An isoleucine on one strand of the target, a tail protein known from metagenomes, lies where side chains from all the VH loops of the starting antibody Fv meet. All structures here are computer predictions, and effects on binding are judged from them rather than measured.

Target: MNISSGKLGASALVYTGRCRLKSVVFVADEAKFPTITVEDNITSAGTNIRSFGRAAGGVAATGGACNFIQKWTEEDNLICDNGIYATLSAAEGDYIIEFEKL

Starting design: VH: QVQLQESGPGLVKPSETLSLTCTVSGGSDDDDFEVWGWIRQPPGKGLEWIGSILDVGLAIYNPSLKSRVTISVDTSKNQFSLKMNSMTAADTAVYYCARELLVETDSSNEWDPLGFEYWGQGTLVTVSS VL: QSALTQPPSVSGAPGQRVAISCTGSSANIGDDNYVHWYQQLPRTAPKLLIYGNDKRPSGVPDRFSGSQSGTSASLVITGLQPEDEADYFCQSDDYRTNATVFGTGTKVTVL

A model of the two together, with the target as the first chain:
Amino acid sequence: MNISSGKLGASALVYTGRCRLKSVVFVADEAKFPTITVEDNITSAGTNIRSFGRAAGGVAATGGACNFIQKWTEEDNLICDNGIYATLSAAEGDYIIEFEKL
Amino acid sequence: QVQLQESGPGLVKPSETLSLTCTVSGGSDDDDFEVWGWIRQPPGKGLEWIGSILDVGLAIYNPSLKSRVTISVDTSKNQFSLKMNSMTAADTAVYYCARELLVETDSSNEWDPLGFEYWGQGTLVTVSS
Amino acid sequence: QSALTQPPSVSGAPGQRVAISCTGSSANIGDDNYVHWYQQLPRTAPKLLIYGNDKRPSGVPDRFSGSQSGTSASLVITGLQPEDEADYFCQSDDYRTNATVFGTGTKVTVL
């Protein structure tokens, strides 16, 4: 069962514990170009982490709906051992992260 | 095969809130990312995008309308909704719901929009006293 | 947010070629954006005609083609048929405003 972080607009600890990451959707504020980094971590400065993110804005692939989208299938099976921590370069956008508890 | 159907009142009084629902039947494959849009067309005029919501629940709005528009999704009912506050005569239009897929390219983190391929039939909303 | 600019009307005889321009800015038509085209017959919902600048969905005849260069896009109809009489809209995404933007619309008349 997918669990949603809900809409978040700042850096945050999304989840503590082992989980499977399902999606990250990030939409930047009008005329802003923040970045989002999502880590297998419980702090903003972790180790043994995997970053999922890139700069928002200037990328046509968002389809007008969002500036950054990543979705992992069941086949991808992306496991976070520690948790999910999201870091924004600035509070200039909103995101939602979906995951499953393990 | 996806089908969309708008429902809601056809008449709204000035200053009141419009509430529309789009009911979706069918669906996409698990690997695609779905974008659900509201688009309107005043009689005899062009198309105006109101906003879109991704199936995860994050909405994006036309900046000129953002202050009075809310789009939400209810995945348990396969529905997404439009609420628009402070309606005026200028908001009289046919309101469409539509679906666009984003498909992942060979490049990581890049998604190609496929355009709004599926549209509802549209519902006329008249703003009048 | 401004609409993409299209000519209000174009016309042609059956069998002829017509072209519809769609002009934007660097924020909404360019290397970082895709342009889609829609056909709208009278009193019906729009129908996707071209996506991703130049691709046709299944069921769209090959006499419809799209292209993009600089801050402009073009829809070309060859072998014009009476049933092509409709309104045509381009659409792109503006990466600065994060908004979907439609063109002003073009009425195609078959003479």

That isoleucine is Ile69. Binder residues carry a VH or VL label and are numbered sequentially along each chain; unlabelled residues belong to the target. Each variant is compared with the baseline, the best design so far.

The first variant, VH G57T, replaces a CDR-H2 glycine that only grazes Ile96. It is predicted to diminish binding sharply. No reliable pose emerges, perhaps because the loop needs glycine's small size or backbone freedom.

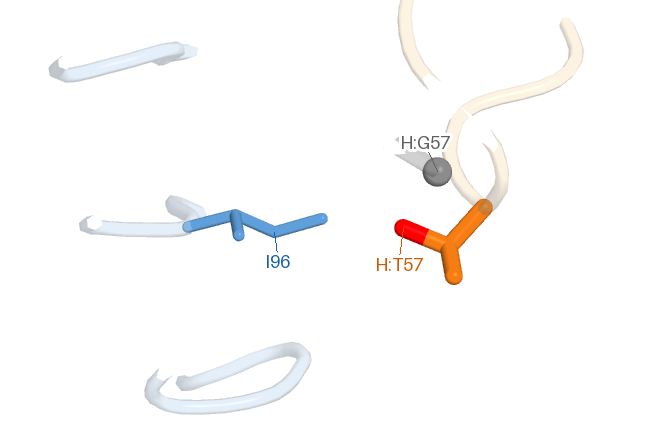
VH G57T beside Ile96, with the old side chain gray, the new one orange and target residues blue. Here and below, any dashes link polar atoms that lie close in one sampled model; the text goes by what most predictions agree on, which may be fewer bonds.

VH L54I + VH L58N + VL Y95R changes a leucine resting on Ile69, another spanning Lys7, Val25, Phe26, Val27, Asp94 and Ile96, and a tyrosine against Gly58. The set is predicted to be very harmful, and the complex becomes uncertain. Polar asparagine on a largely hydrophobic patch is a plausible, though unisolated, cause.

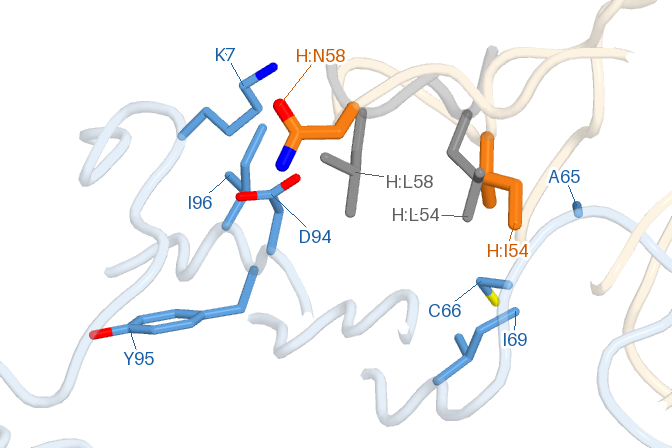
VH L58N + VH L54I laid onto the baseline pose, near Lys7, Ile69, Asp94 and Ile96.

In VH L102I + VL D32S + VL N33H, the leucine brushes Thr62, Gly63 and Ile69, the aspartate brushes Gly58 and Val59, and the asparagine has no steady partner. These replacements are predicted to be harmless and are not kept. VH Ile102 grazes Ile69 and the VL pair makes no lasting contact, suggesting peripheral roles.

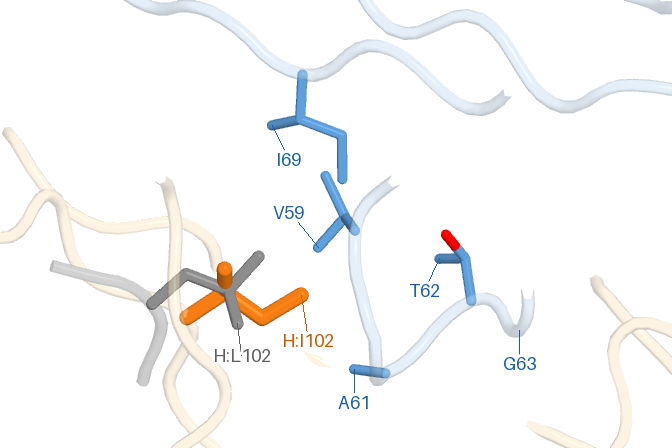
VH L102I with Thr62, Gly63 and Ile69.

VH E110I + VL Y95V + VL R96Y alters both CDR3 loops. The glutamate skims Arg54 and Ala61, the tyrosine lies on Gly58, and the arginine's backbone hydrogen-bonds to that of Ala31. The variant is predicted to boost binding and becomes the baseline. In a shifted pose, VH Ile110 packs against Arg54, Phe68 and Gln70, while VL Tyr96 keeps the backbone bond and rests on Ala31 and Phe33. VL Val95 makes only glancing contact. VH Asn109 now hydrogen-bonds to the Lys71 backbone, although VH Asp32 and VH Trp111 lose hydrogen bonds. Added nonpolar contact may explain the gain.

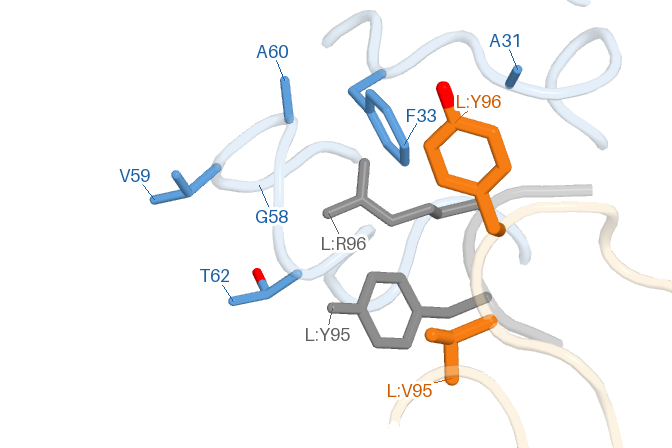
VL R96Y + VL Y95V with Ala31, Phe33, Gly58 and Thr62.

VH I110E restores glutamate in place of the isoleucine lying on Arg54, Phe68 and Gln70. This is predicted to be harmful. Glutamate finds no steady partner, the pose moves, and VH Asn109 loses its bonds to Lys71. Isoleucine therefore matters in its own right, probably by holding CDR-H3 against the strand.

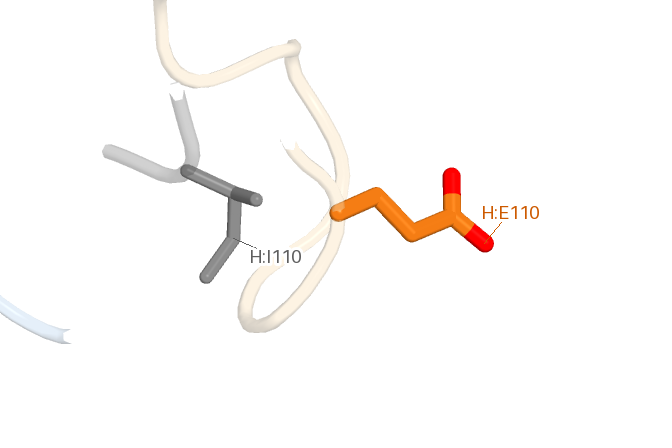
VH I110E, with the baseline binder laid onto the new pose and no target residue close enough to draw.

With VH G57W, the glycine beside Ile96 becomes tryptophan, which is predicted to diminish binding. The ring reaches Gly6 and Ile96, but VH Val56 leaves Ile96 and VH Asp55 approaches the like-charged Glu98. The loop seems to pay for the bulk with a poorer fit.

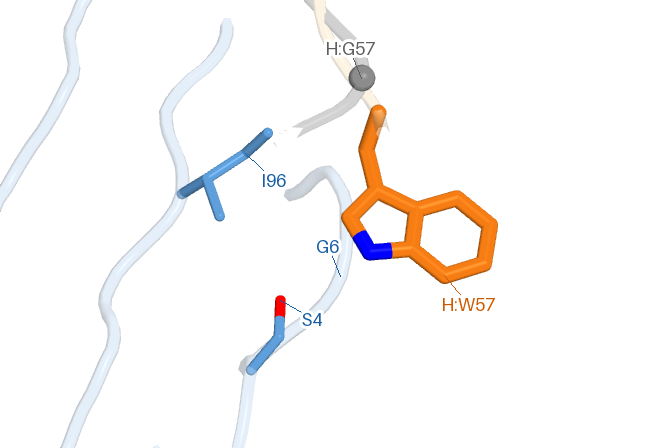
VH G57W with Ser4, Gly6 and Ile96.

VH F33I replaces a CDR-H1 ring lying on Val25, Ile69 and Lys71. It is predicted to be helpful and is carried forward. Isoleucine keeps Ile69 and Lys71 and trades Val25 for Ser23, so a compact aliphatic group may simply fit better.

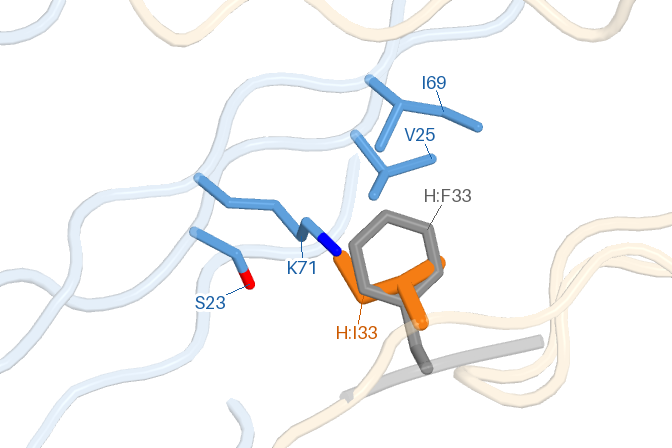
VH F33I among Ser23, Val25, Ile69 and Lys71.

VH L102F + VL D32Q changes a leucine just touching Ile69 and an aspartate skimming the loop from Ala60 to Gly63. The pair is predicted to diminish binding greatly. No dependable pose remains; crowding by the ring is possible, but either replacement could be responsible.

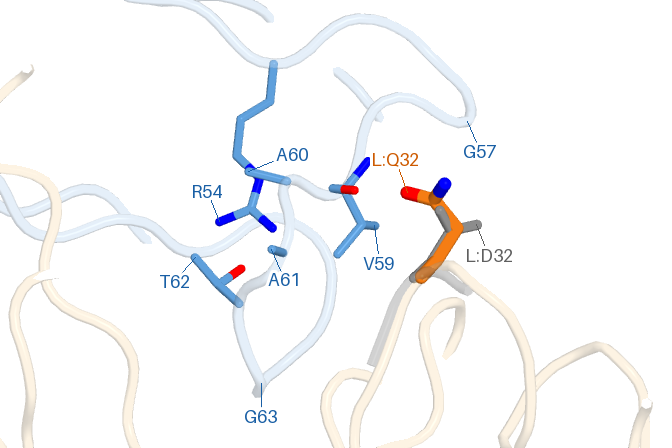
VL D32Q beside Arg54 and the loop around Ala60 to Gly63.

Next comes VH I33L + VH L58W + VL Y96F. The isoleucine contacts Ser23, Ile69 and Lys71, the leucine covers the patch around Val25, Val27 and Ile96, and the tyrosine meets Ala31 and Phe33. Together they are predicted to be very harmful, leaving the docking uncertain. Tryptophan, the most drastic change, may overfill the leucine's space.

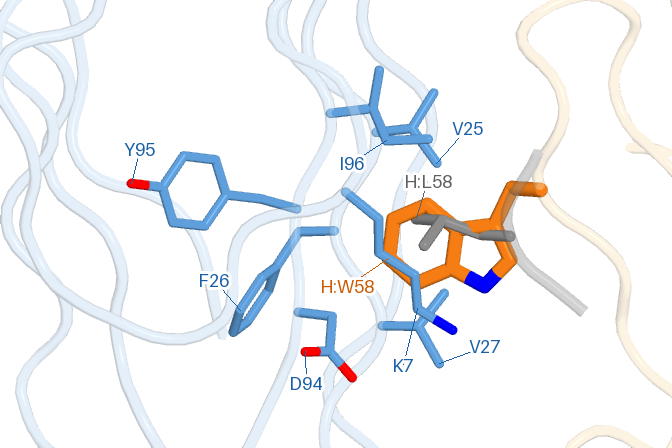
VH L58W with Lys7, Val25, Val27, Asp94 and Ile96.

VH L102H + VL D32S revisits the light contacts with Ile69 and the Ala60 to Gly63 loop. It is predicted to diminish binding severely, with no trustworthy pose. The serine was tolerated earlier, albeit in another background, so suspicion falls on histidine. VH position 102 may accept aliphatic side chains but not rings.

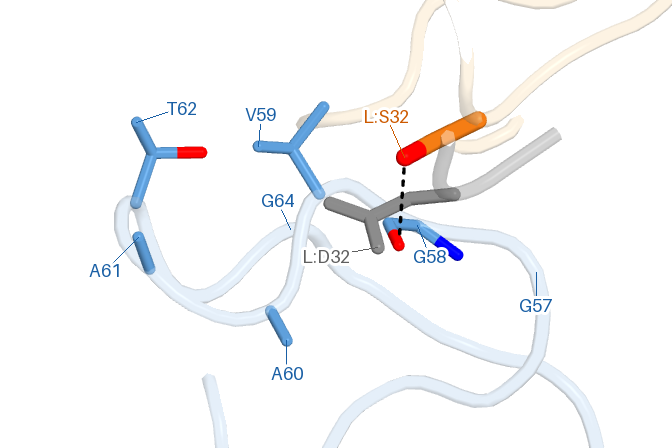
VL D32S beside the loop from Gly57 to Gly64.

In VH V56I + VH W111E, the valine touches Val25, Ile96 and Glu98, while the tryptophan covers Ile69 and Lys71 and pairs with the Ile69 backbone. The variant is predicted to be harmful. Glutamate keeps the backbone bond and forms a salt bridge with Lys71, but both it and VH Ile33 lose their packing on Ile69, and VH Ile56 misses Glu98. An exposed ion pair probably cannot repay the lost hydrophobic cover.

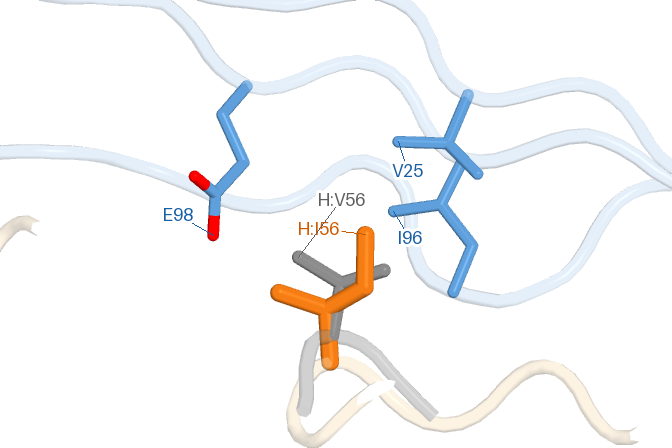
VH V56I with Val25, Ile96 and Glu98.

VH D32G + VH L54F + VL Y96S replaces an aspartate grazing Lys71, a leucine on Val25 and Ile69, and the tyrosine at Ala31 and Phe33. The combination is predicted to be neutral, so the baseline stands. VH Phe54 extends to Val27 and VH Gly32 still grazes Lys71, whereas VL Ser96 loses the tyrosine's packing and backbone bond. Gain and loss may cancel.

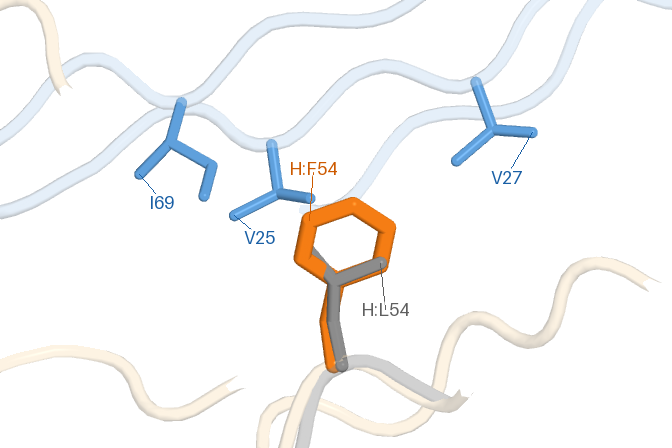
VH L54F with Val25, Val27 and Ile69.

VL N33S swaps a CDR-L1 asparagine that lacks a steady partner. It is predicted to be harmless and is not retained. Serine makes no lasting contact either; elsewhere, VH Asp32 gains a salt bridge to Lys71 and VH Val56 slips off Glu98, to no net effect.

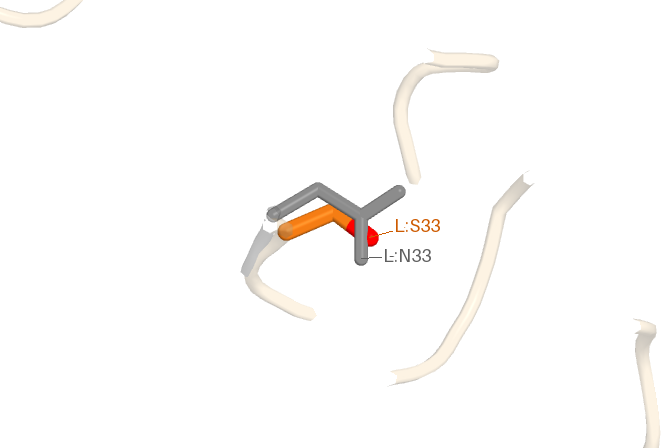
VL N33S, with no target residue close enough to draw.

VH L54F + VH D55S changes the leucine on Val25 and Ile69 and a neighbouring aspartate without steady contact. This pairing is predicted to boost binding and becomes the baseline. The ring again adds Val27, while serine stays clear of the target. Broader packing is a likely reason, though removing negative charge in the vicinity of Glu98 could also contribute.

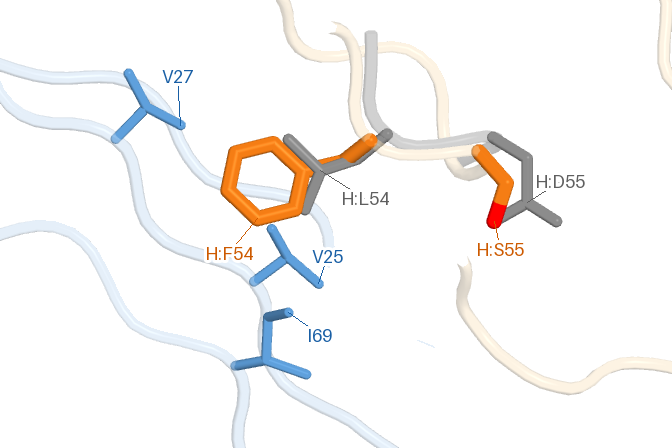
VH L54F + VH D55S with Val25, Val27 and Ile69.

VH P113R replaces a CDR-H3 proline that has no lasting target contact. The change is predicted to be helpful and is kept. Arginine hydrogen-bonds to Asn67, VH Phe54 packs against that residue, and VL Asn98 bonds to it and to the Cys66 backbone. The long donor side chain appears to complete a polar network beside the hydrophobic centre.

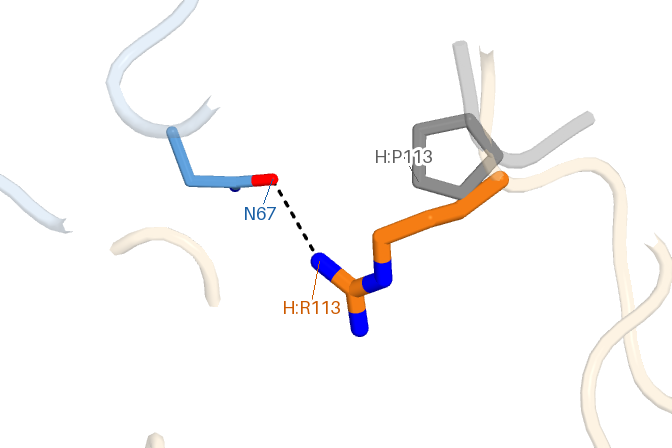
VH P113R with Asn67.

VH G57Y puts tyrosine in place of the glycine skimming Ile96, and is predicted to diminish binding strongly. The ring touches Gly6, Lys7 and Ile96, but VH Val56 loses Val25 and Ile96, and VH Phe54 loses Asn67. As with threonine and tryptophan, a side chain here seems to upset CDR-H2.

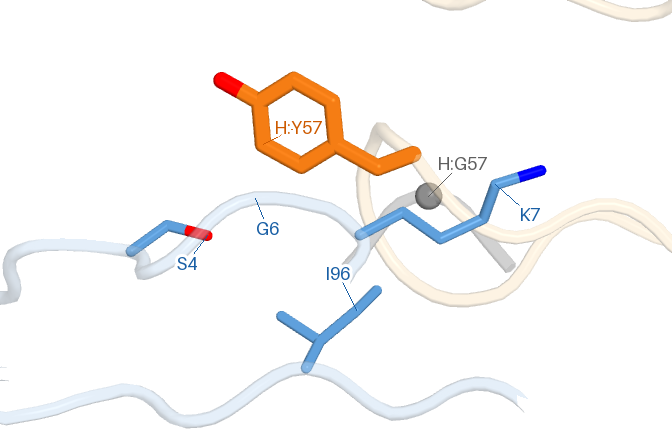
VH G57Y with Gly6, Lys7 and Ile96.

The best design carries VH F33I + L54F + D55S + E110I + P113R and VL Y95V + R96Y. It has a confidently modelled interface and is predicted to bind far better than the start.

Final design: VH: QVQLQESGPGLVKPSETLSLTCTVSGGSDDDDIEVWGWIRQPPGKGLEWIGSIFSVGLAIYNPSLKSRVTISVDTSKNQFSLKMNSMTAADTAVYYCARELLVETDSSNIWDRLGFEYWGQGTLVTVSS VL: QSALTQPPSVSGAPGQRVAISCTGSSANIGDDNYVHWYQQLPRTAPKLLIYGNDKRPSGVPDRFSGSQSGTSASLVITGLQPEDEADYFCQSDDVYTNATVFGTGTKVTVL

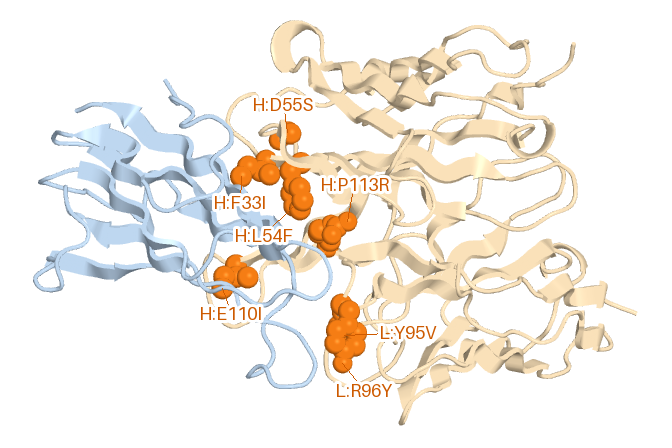
The final complex, with the target pale blue, the binder pale orange and side chains that differ from the start as orange spheres.

The predictions favor well-fitted hydrophobic cover for Ile69, Val25, Val27 and Ile96, supplied by VH Ile33, Phe54, Val56, Leu58 and Trp111. Along the Ile69 to Lys71 strand, they favor backbone hydrogen bonds from VH Asn109 and Trp111, supported by nonpolar VH Ile110. At the edges, Asn67 suits hydrogen-bonding partners such as VH Arg113 and VL Asn98, and VL Tyr96 provides a ring for Phe33.

They argue against replacing VH Gly57 or putting glutamate at VH 110. Less certainly, since other replacements came along, they disfavor rings at VH 102, polar or oversized residues at VH 58, and trading hydrophobic cover of Ile69 for a salt bridge.